The binding site on integration host factor subunit beta poses a mixed chemical problem: a short loop carrying proline, histidine, leucine and phenylalanine lies between helices rich in charged and polar side chains. An antibody Fv has to cover the nonpolar surface while accommodating the charges on either side. Every structure and outcome here comes from computer modelling, not from measurement.

Target: MIKSELVQKLVDENPHLFQKDIENIVGAILNEMGDALARGDRVELRGFGAFSIKNRPARVGRNPRTGEKVAVSEKYVPQFKAGKEIRERLNR

Starting Fv: VH: DVQLVESGGGLVQPGGSRKLSCAASGFTFSKYPFHWVRQAPEMGLEWVAYIFNNGNTIYYGDTVKGRFTISRDNPKNTLFLQMTSLRSEDTAMYYCARPAPKPPRLRLDMAYWGQGTSVTVSS VL: NIMLTQSPSSLAVSAGERVTMSCKSTQSLSYSKDDNRNFAWYQQKPGQSPKLLIYWASKRYSGVPDRFTGSGSGTDFTLTINSVQPEDLAVYYCHQIYNNVTFGGGTKLEIK

Folding the sequences together gives this model.
Amino acid sequence: MIKSELVQKLVDENPHLFQKDIENIVGAILNEMGDALARGDRVELRGFGAFSIKNRPARVGRNPRTGEKVAVSEKYVPQFKAGKEIRERLNR
Amino acid sequence: DVQLVESGGGLVQPGGSRKLSCAASGFTFSKYPFHWVRQAPEMGLEWVAYIFNNGNTIYYGDTVKGRFTISRDNPKNTLFLQMTSLRSEDTAMYYCARPAPKPPRLRLDMAYWGQGTSVTVSS
Amino acid sequence: NIMLTQSPSSLAVSAGERVTMSCKSTQSLSYSKDDNRNFAWYQQKPGQSPKLLIYWASKRYSGVPDRFTGSGSGTDFTLTINSVQPEDLAVYYCHQIYNNVTFGGGTKLEIK
């Protein structure tokens, strides 16, 4: 499911709202989640799961073709941990 | 039969106030949203306001925000438009309108219209 | 604000002729491809209240003759009358509900 399909479903379920209002609501939710992660905060959604950031420190790796040492830069990666309800739905 | 009958128009001085009514019959009033739309003499249509079934969702046109208030009395099957700080530009025929019962989604269509009530703002 | 520009502002044709009129939006009225549910056409005959003619850009409302055809998407919409009848004398308005409600300025159709 892509974002536009979610928006369209919400429009269909909320016929009293303008299309733009639904778009703005979905956008505000996603922007706040992204802003929170960019600050290093967790996003916790009860009954669904949690989003957070992991720091992958800089390290020295190897070029698999030549065996030469290469620098691998520090990275921040997003991660999601599903809540109990979601894990149960996936394994039924 | 669906009937929408507007009333309360007339002559009013600039800066004055006027409350329009739209009396509805022939359908379950509380199940439908309503619009006010106006048309100045020899001009096009201008949307004024919208109110949802339960009165909790309200939208206004930019030209009337802060001056006009849409409301409804569901037990009395009546829609209202309270107008204040009236200007000559508010001179128009004022229509109430509601959407069609189909399609099932209650979008902002205007399938049923009243015959209008005339408001003239003049000194 | 979304503005709708209708053209021409007026036209006169003979009965039986094909008429095409245009409505252009300053912003796309579709969030997803092929979604035209935010656009409609209204007809207002002299001395009457407006009537819904075409909804969802291309669907004829109840009682509307097949000679009326709506088409277009996004920012460009067209109303076509394939064989104009004398009773089609009216002003035609386009209408959007994507963000707020706005009407176009109208196209006045006269029959020679």

Numbering is sequential along each chain. Residues labelled HC (heavy chain) or LC (light chain) belong to the binder, and unlabelled ones to the target. The starting design, which is the first running best, surrounds Phe18 with HC Trp47, HC Tyr59, HC Leu108 and LC Val101, while its light-chain loops reach the helices.

## Design 1

HC R105Y is predicted to bind neither more nor less strongly than the running best and is not kept. The CDR-H3 arginine packs against Val11, whereas tyrosine finds no lasting partner, and HC Thr57 also leaves His16. Those contacts appear to contribute little.

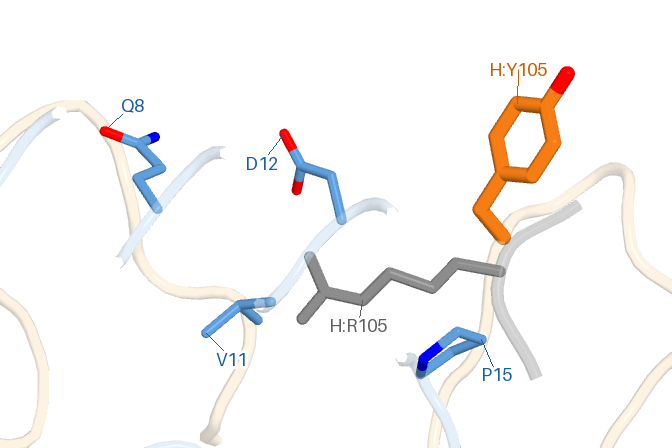
HC R105Y near Gln8, Val11, Asp12 and Pro15, with the old side chain gray, the new one orange and target residues blue. Dashes in these pictures mark polar contacts in a single prediction; some don't hold up in repeat predictions, and the text doesn't count them.

## Design 2

LC N100G makes no real difference to predicted binding and is set aside. Asparagine and glycine both only graze Phe18, so this CDR-L3 side chain seems dispensable.

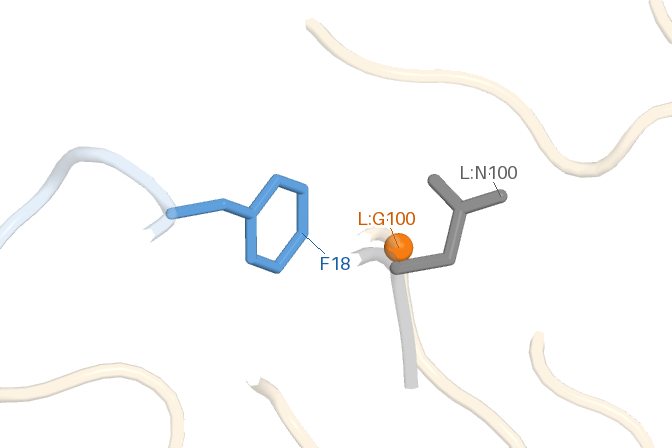
LC N100G beside Phe18.

## Design 3

Predicted binding by LC Y31R+Y98D+N100F trails the running best by far. LC Tyr31 in CDR-L1 lies against Ser4, Val7, Gln19 and Glu23. LC Tyr98 in CDR-L3 packs on Gln19, Lys20 and Glu23, hydrogen-bonds to Glu23, and pairs its backbone with those of Gln19 and Lys20. The variant cannot be placed reliably, but losing both rings and putting a carboxylate near Glu23 are plausible costs.

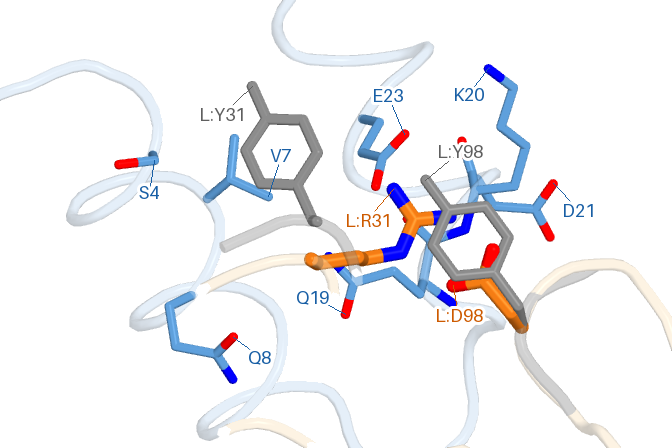
LC Y31R+Y98D laid onto the earlier pose, with Ser4, Val7, Gln8, Gln19, Lys20, Asp21 and Glu23.

## Design 4

HC Y50D + LC Y98R greatly underperforms the running best in the model, with no dependable pose. HC Tyr50 in CDR-H2 only brushes His16. Arginine at LC 98 could complement Glu23, but it would also approach Lys20 and lacks the flat ring. Either mutation could be responsible.

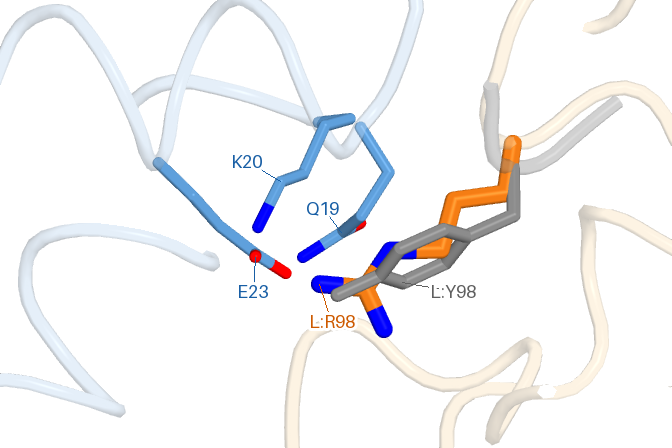
LC Y98R laid onto the earlier pose, with Gln19, Lys20 and Glu23.

## Design 5

For HC Y59I, predicted association is disfavored relative to the running best. This CDR-H2 tyrosine packs on Phe18 and Asp21 and hydrogen-bonds to the latter. The variant's pose is uncertain, but isoleucine offers neither ring nor hydroxyl, suggesting that hydrophobicity alone is insufficient here.

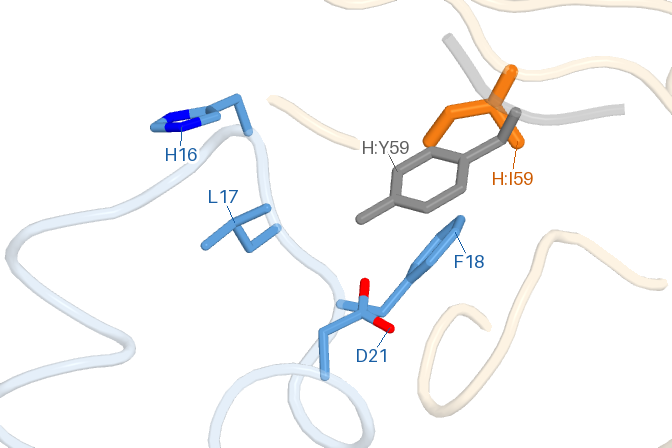
HC Y59I with His16, Leu17, Phe18 and Asp21.

## Design 6

HC Y50S is predicted to be a weaker binder than the running best, and its placement is unresolved. The tyrosine's marginal contact with His16 does not explain this. The ring may instead support neighboring binder side chains.

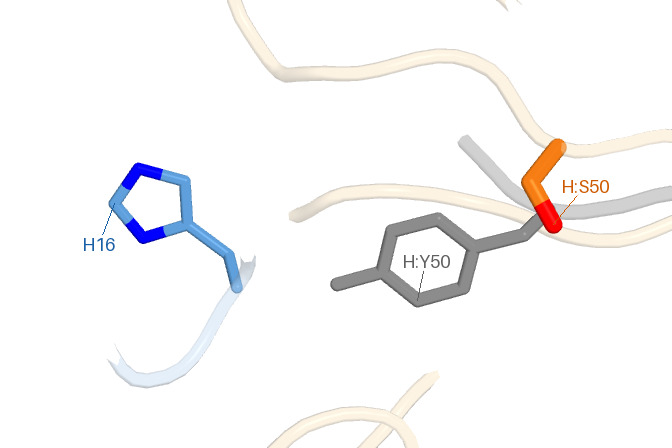
HC Y50S beside His16.

## Design 7

HC Y50D + LC Y31Q+N38G brings a large loss in computed binding and no trustworthy pose. It removes the HC Tyr50 ring, the broad packing of LC Tyr31, and LC Asn38, which skims Gln19. Design 6 makes HC 50 a suspect, though glycine could also loosen CDR-L1.

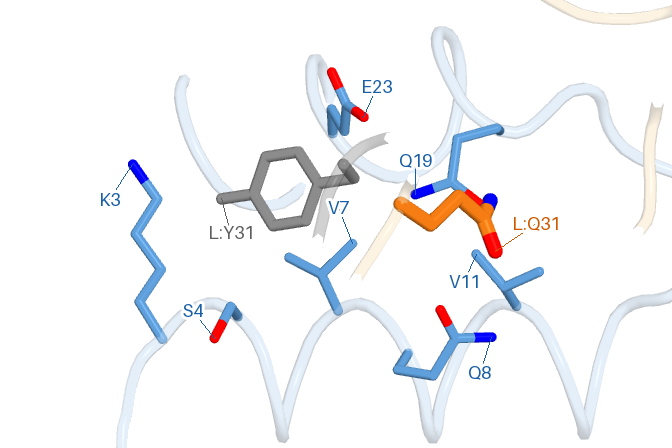
LC Y31Q laid onto the earlier pose, with Lys3, Ser4, Val7, Gln8, Val11, Gln19 and Glu23.

## Design 8

Modelled binding by HC T57R+R105K + LC N38W falls far behind the running best. Lysine preserves the charge near Val11, while the other mutations put much larger side chains beside His16 and Gln19. Crowding is possible, but no reliable structure is available to show it.

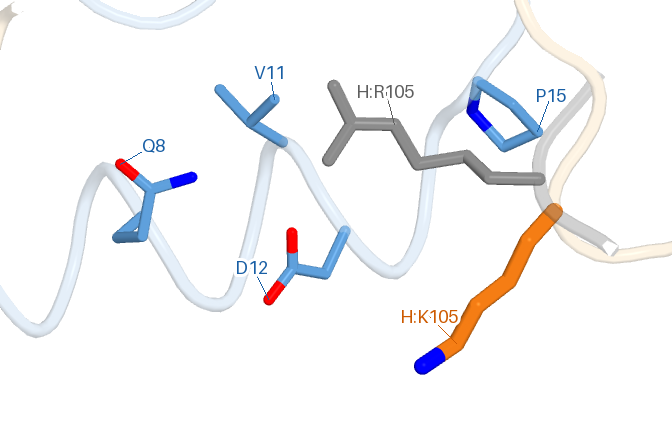
HC R105K with Gln8, Val11, Asp12 and Pro15.

## Design 9

HC F52Y + LC I97T+Y98F is computed to underperform the running best. It adds a hydroxyl to the ring packed on His16, shrinks a side chain at the edge of Phe18 and Gln19, and removes the hydroxyl that can bond to Glu23. The new contacts cannot be established.

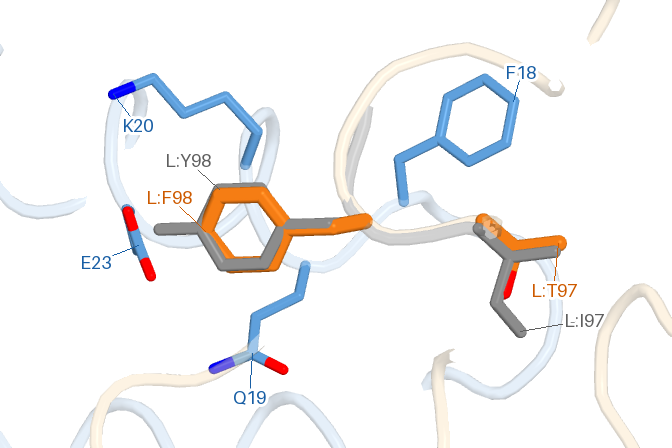
LC I97T+Y98F with Phe18, Gln19, Lys20 and Glu23.

## Design 10

With HC Y59P + LC N38P, predicted association is strongly disfavored and the pose is unsettled. The tyrosine covering Phe18 and Asp21 is gone, and proline, which restricts the backbone and lacks an amide hydrogen, may distort both CDR-H2 and CDR-L1.

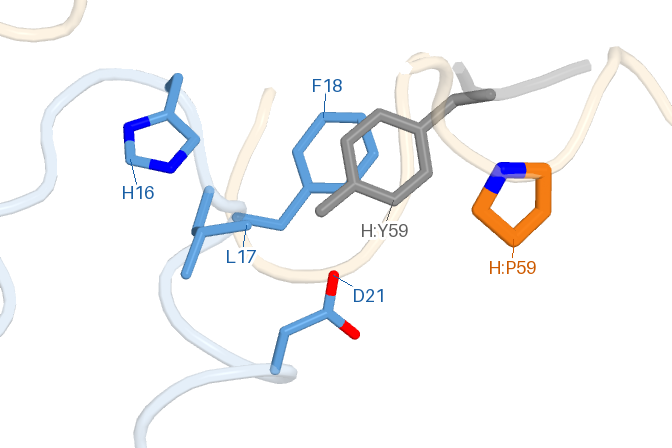
HC Y59P laid onto the earlier pose, with His16, Leu17, Phe18 and Asp21.

## Design 11

HC L106V + LC Y98R is expected to bind far more weakly than the running best and has no credible placement. HC Leu106 has no persistent target contact. The arginine, shared with design 4, is therefore the likelier cause, although it is never tested alone.

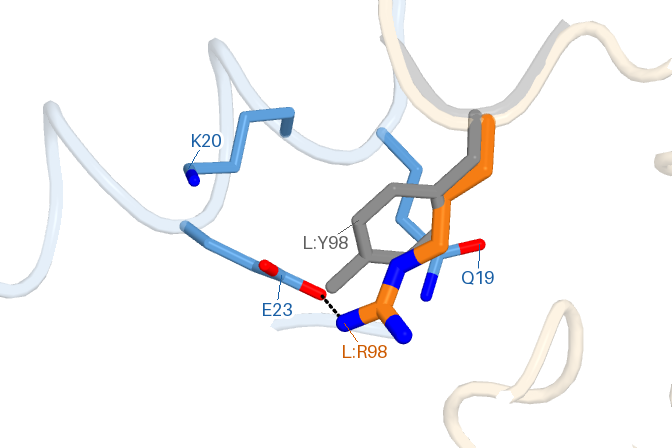
LC Y98R with Gln19, Lys20 and Glu23.

## Design 12

LC I97T+Y98F gives a loss in predicted binding, again with an uncertain pose. Design 9's decline thus does not require HC F52Y. The missing hydrogen bond to Glu23 is one explanation, and poorer loop support from threonine is another.

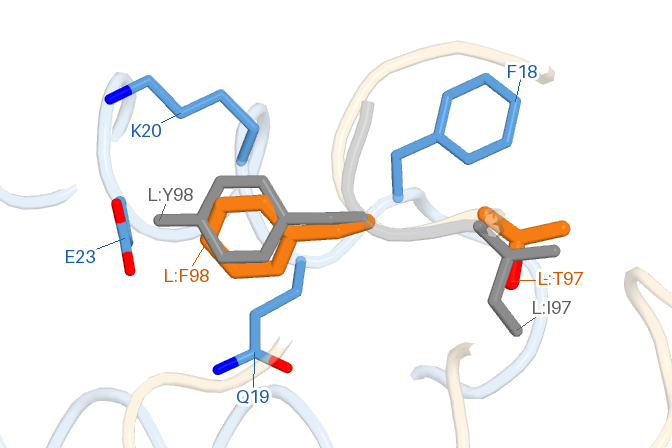
LC I97T+Y98F beside Phe18, Gln19, Lys20 and Glu23.

## Design 13

Predicted binding by LC N99D+N100G surpasses the running best, and both mutations are carried forward. Aspartate packs on Lys20 as asparagine did, and glycine still just grazes Phe18. Since LC N100G alone is neutral, the aspartate probably matters, perhaps through attraction to the lysine, although no salt bridge is seen.

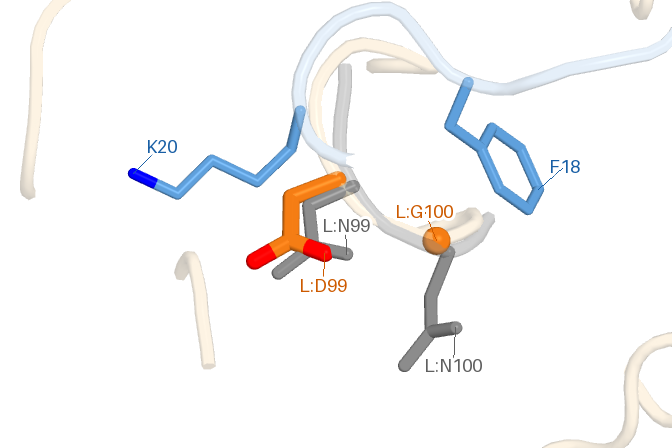
LC N99D+N100G with Phe18 and Lys20.

## Design 14

HC Y50N + LC R37Y+G100M underperforms the new running best in the model. In CDR-L1, LC 37 trades a salt bridge with Asp12 for packing on Gln8. LC Met100 packs on Phe18, which HC Asn50 only brushes, and HC Phe52 gains Pro15 while HC Thr57 loses His16. The added packing apparently cannot offset losing the salt bridge, the HC Tyr50 ring, or both.

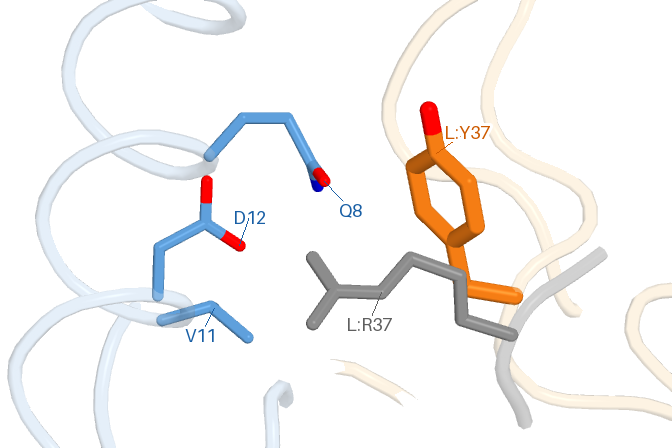
LC R37Y with Gln8, Val11 and Asp12.

## Design 15

For LC R37N+I97T+Y98D, computed association is much less favorable than for the running best, and no clear pose emerges. Asparagine cannot form the Asp12 salt bridge, and aspartate at LC 98 may repel Glu23. The contributions of the three mutations cannot be separated.

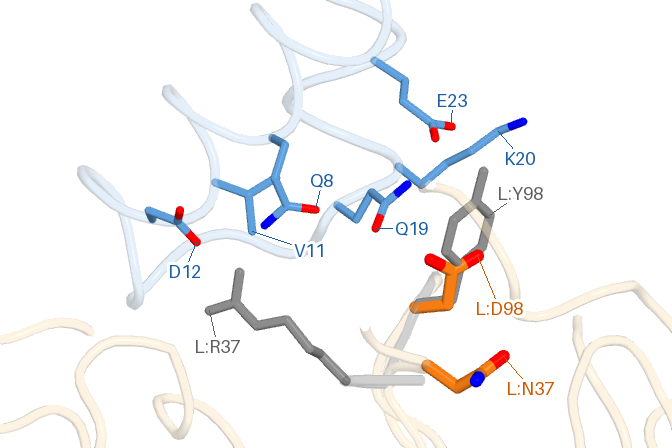
LC R37N+Y98D with Gln8, Val11, Asp12, Gln19, Lys20 and Glu23.

## Design 16

HC T57S+L108A + LC G100S is predicted to be weaker than the running best. HC Ser57 stays on His16 and adds a hydrogen bond to its backbone, while LC Ser100 remains peripheral. HC Ala108 in CDR-H3 no longer reaches Phe18, plausibly leaving a gap. Two links present in the running best also disappear: the HC Arg105 salt bridge to Asp12 and the LC Asn38 hydrogen bond to Gln19.

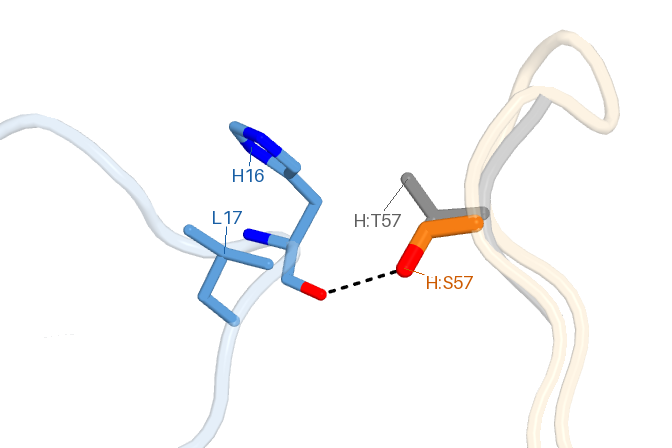
HC T57S with His16 and Leu17.

## Design 17

HC R105L brings a gain in predicted binding and joins the running best. Leucine gives up the salt bridge and scarcely meets Asp12, while HC Tyr59 switches its hydrogen bond from Asp21 to the His16 backbone. Direct contacts do not explain the gain. Together with design 1, it suggests that this position needs no charge, and leucine may let the loops settle differently.

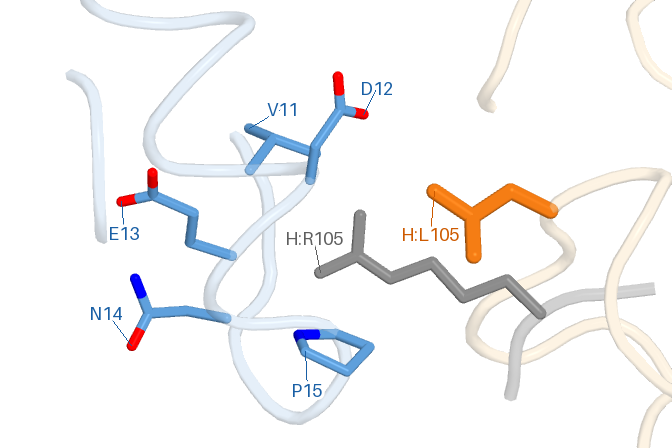
HC R105L with Val11, Asp12, Glu13, Asn14 and Pro15.

## Design 18

Modelled binding by HC L108F + LC Y31L+V101I exceeds the running best, and all three mutations are kept. HC Phe108 spans His16, Leu17 and Phe18, where leucine reached only Phe18, and LC Ile101 keeps valine's contact with that ring. LC Leu31 gives up Lys3, Ser4 and Val7 but still packs on Glu23 and now bonds to it through its own backbone. LC Arg37 gains a hydrogen bond to Gln19. Fuller coverage of the target loop is a reasonable explanation, though no mutation is isolated.

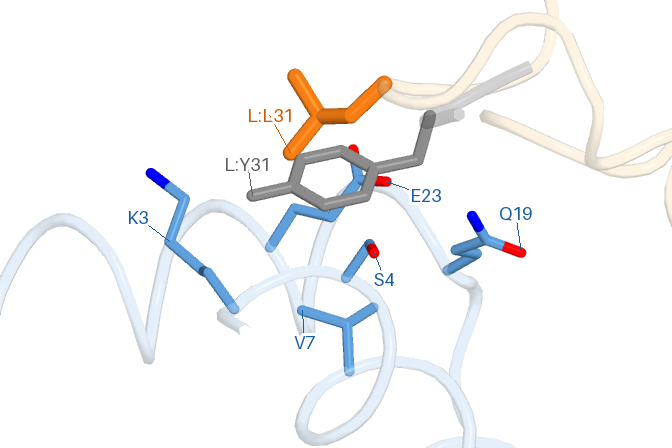
LC Y31L with Lys3, Ser4, Val7, Gln19 and Glu23.

## What the target favors

Design 18 is the overall best, carrying HC R105L+L108F + LC Y31L+N99D+N100G+V101I. It is predicted to bind far better than the start, with moderate confidence in the interface.

Final Fv: VH: DVQLVESGGGLVQPGGSRKLSCAASGFTFSKYPFHWVRQAPEMGLEWVAYIFNNGNTIYYGDTVKGRFTISRDNPKNTLFLQMTSLRSEDTAMYYCARPAPKPPLLRFDMAYWGQGTSVTVSS VL: NIMLTQSPSSLAVSAGERVTMSCKSTQSLSLSKDDNRNFAWYQQKPGQSPKLLIYWASKRYSGVPDRFTGSGSGTDFTLTINSVQPEDLAVYYCHQIYDGITFGGGTKLEIK

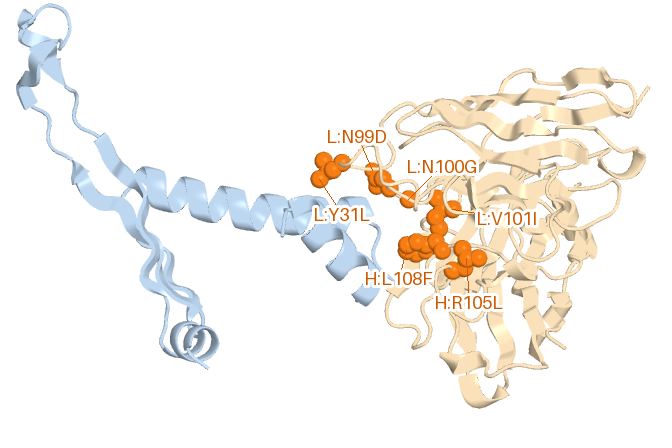
The final complex, with the target pale blue, the binder pale orange and side chains that differ from the start as orange spheres.

The predictions favor large nonpolar side chains around the loop from Pro15 to Phe18: HC Phe52, HC Phe108, LC Ile101 and HC Tyr59, which can both pack and hydrogen-bond. On the helical side, they favor LC Tyr98 against Gln19, Lys20 and Glu23. LC Asp35, LC Arg37 and LC Asn38 supply polar partners for Gln19 in the final model. An acid at LC 99 appears to suit Lys20, although it also lies close to the like-charged Asp21. Leucine is preferred at HC 105 and accommodated at LC 31, and LC 100 needs no side chain.

The predictions argue against serine at HC 50 and isoleucine at HC 59, each unfavorable alone. On evidence from combined mutations only, they also discourage replacing LC Tyr98, especially with a charged residue, shrinking HC 108, or altering LC Arg37 and LC Asn38.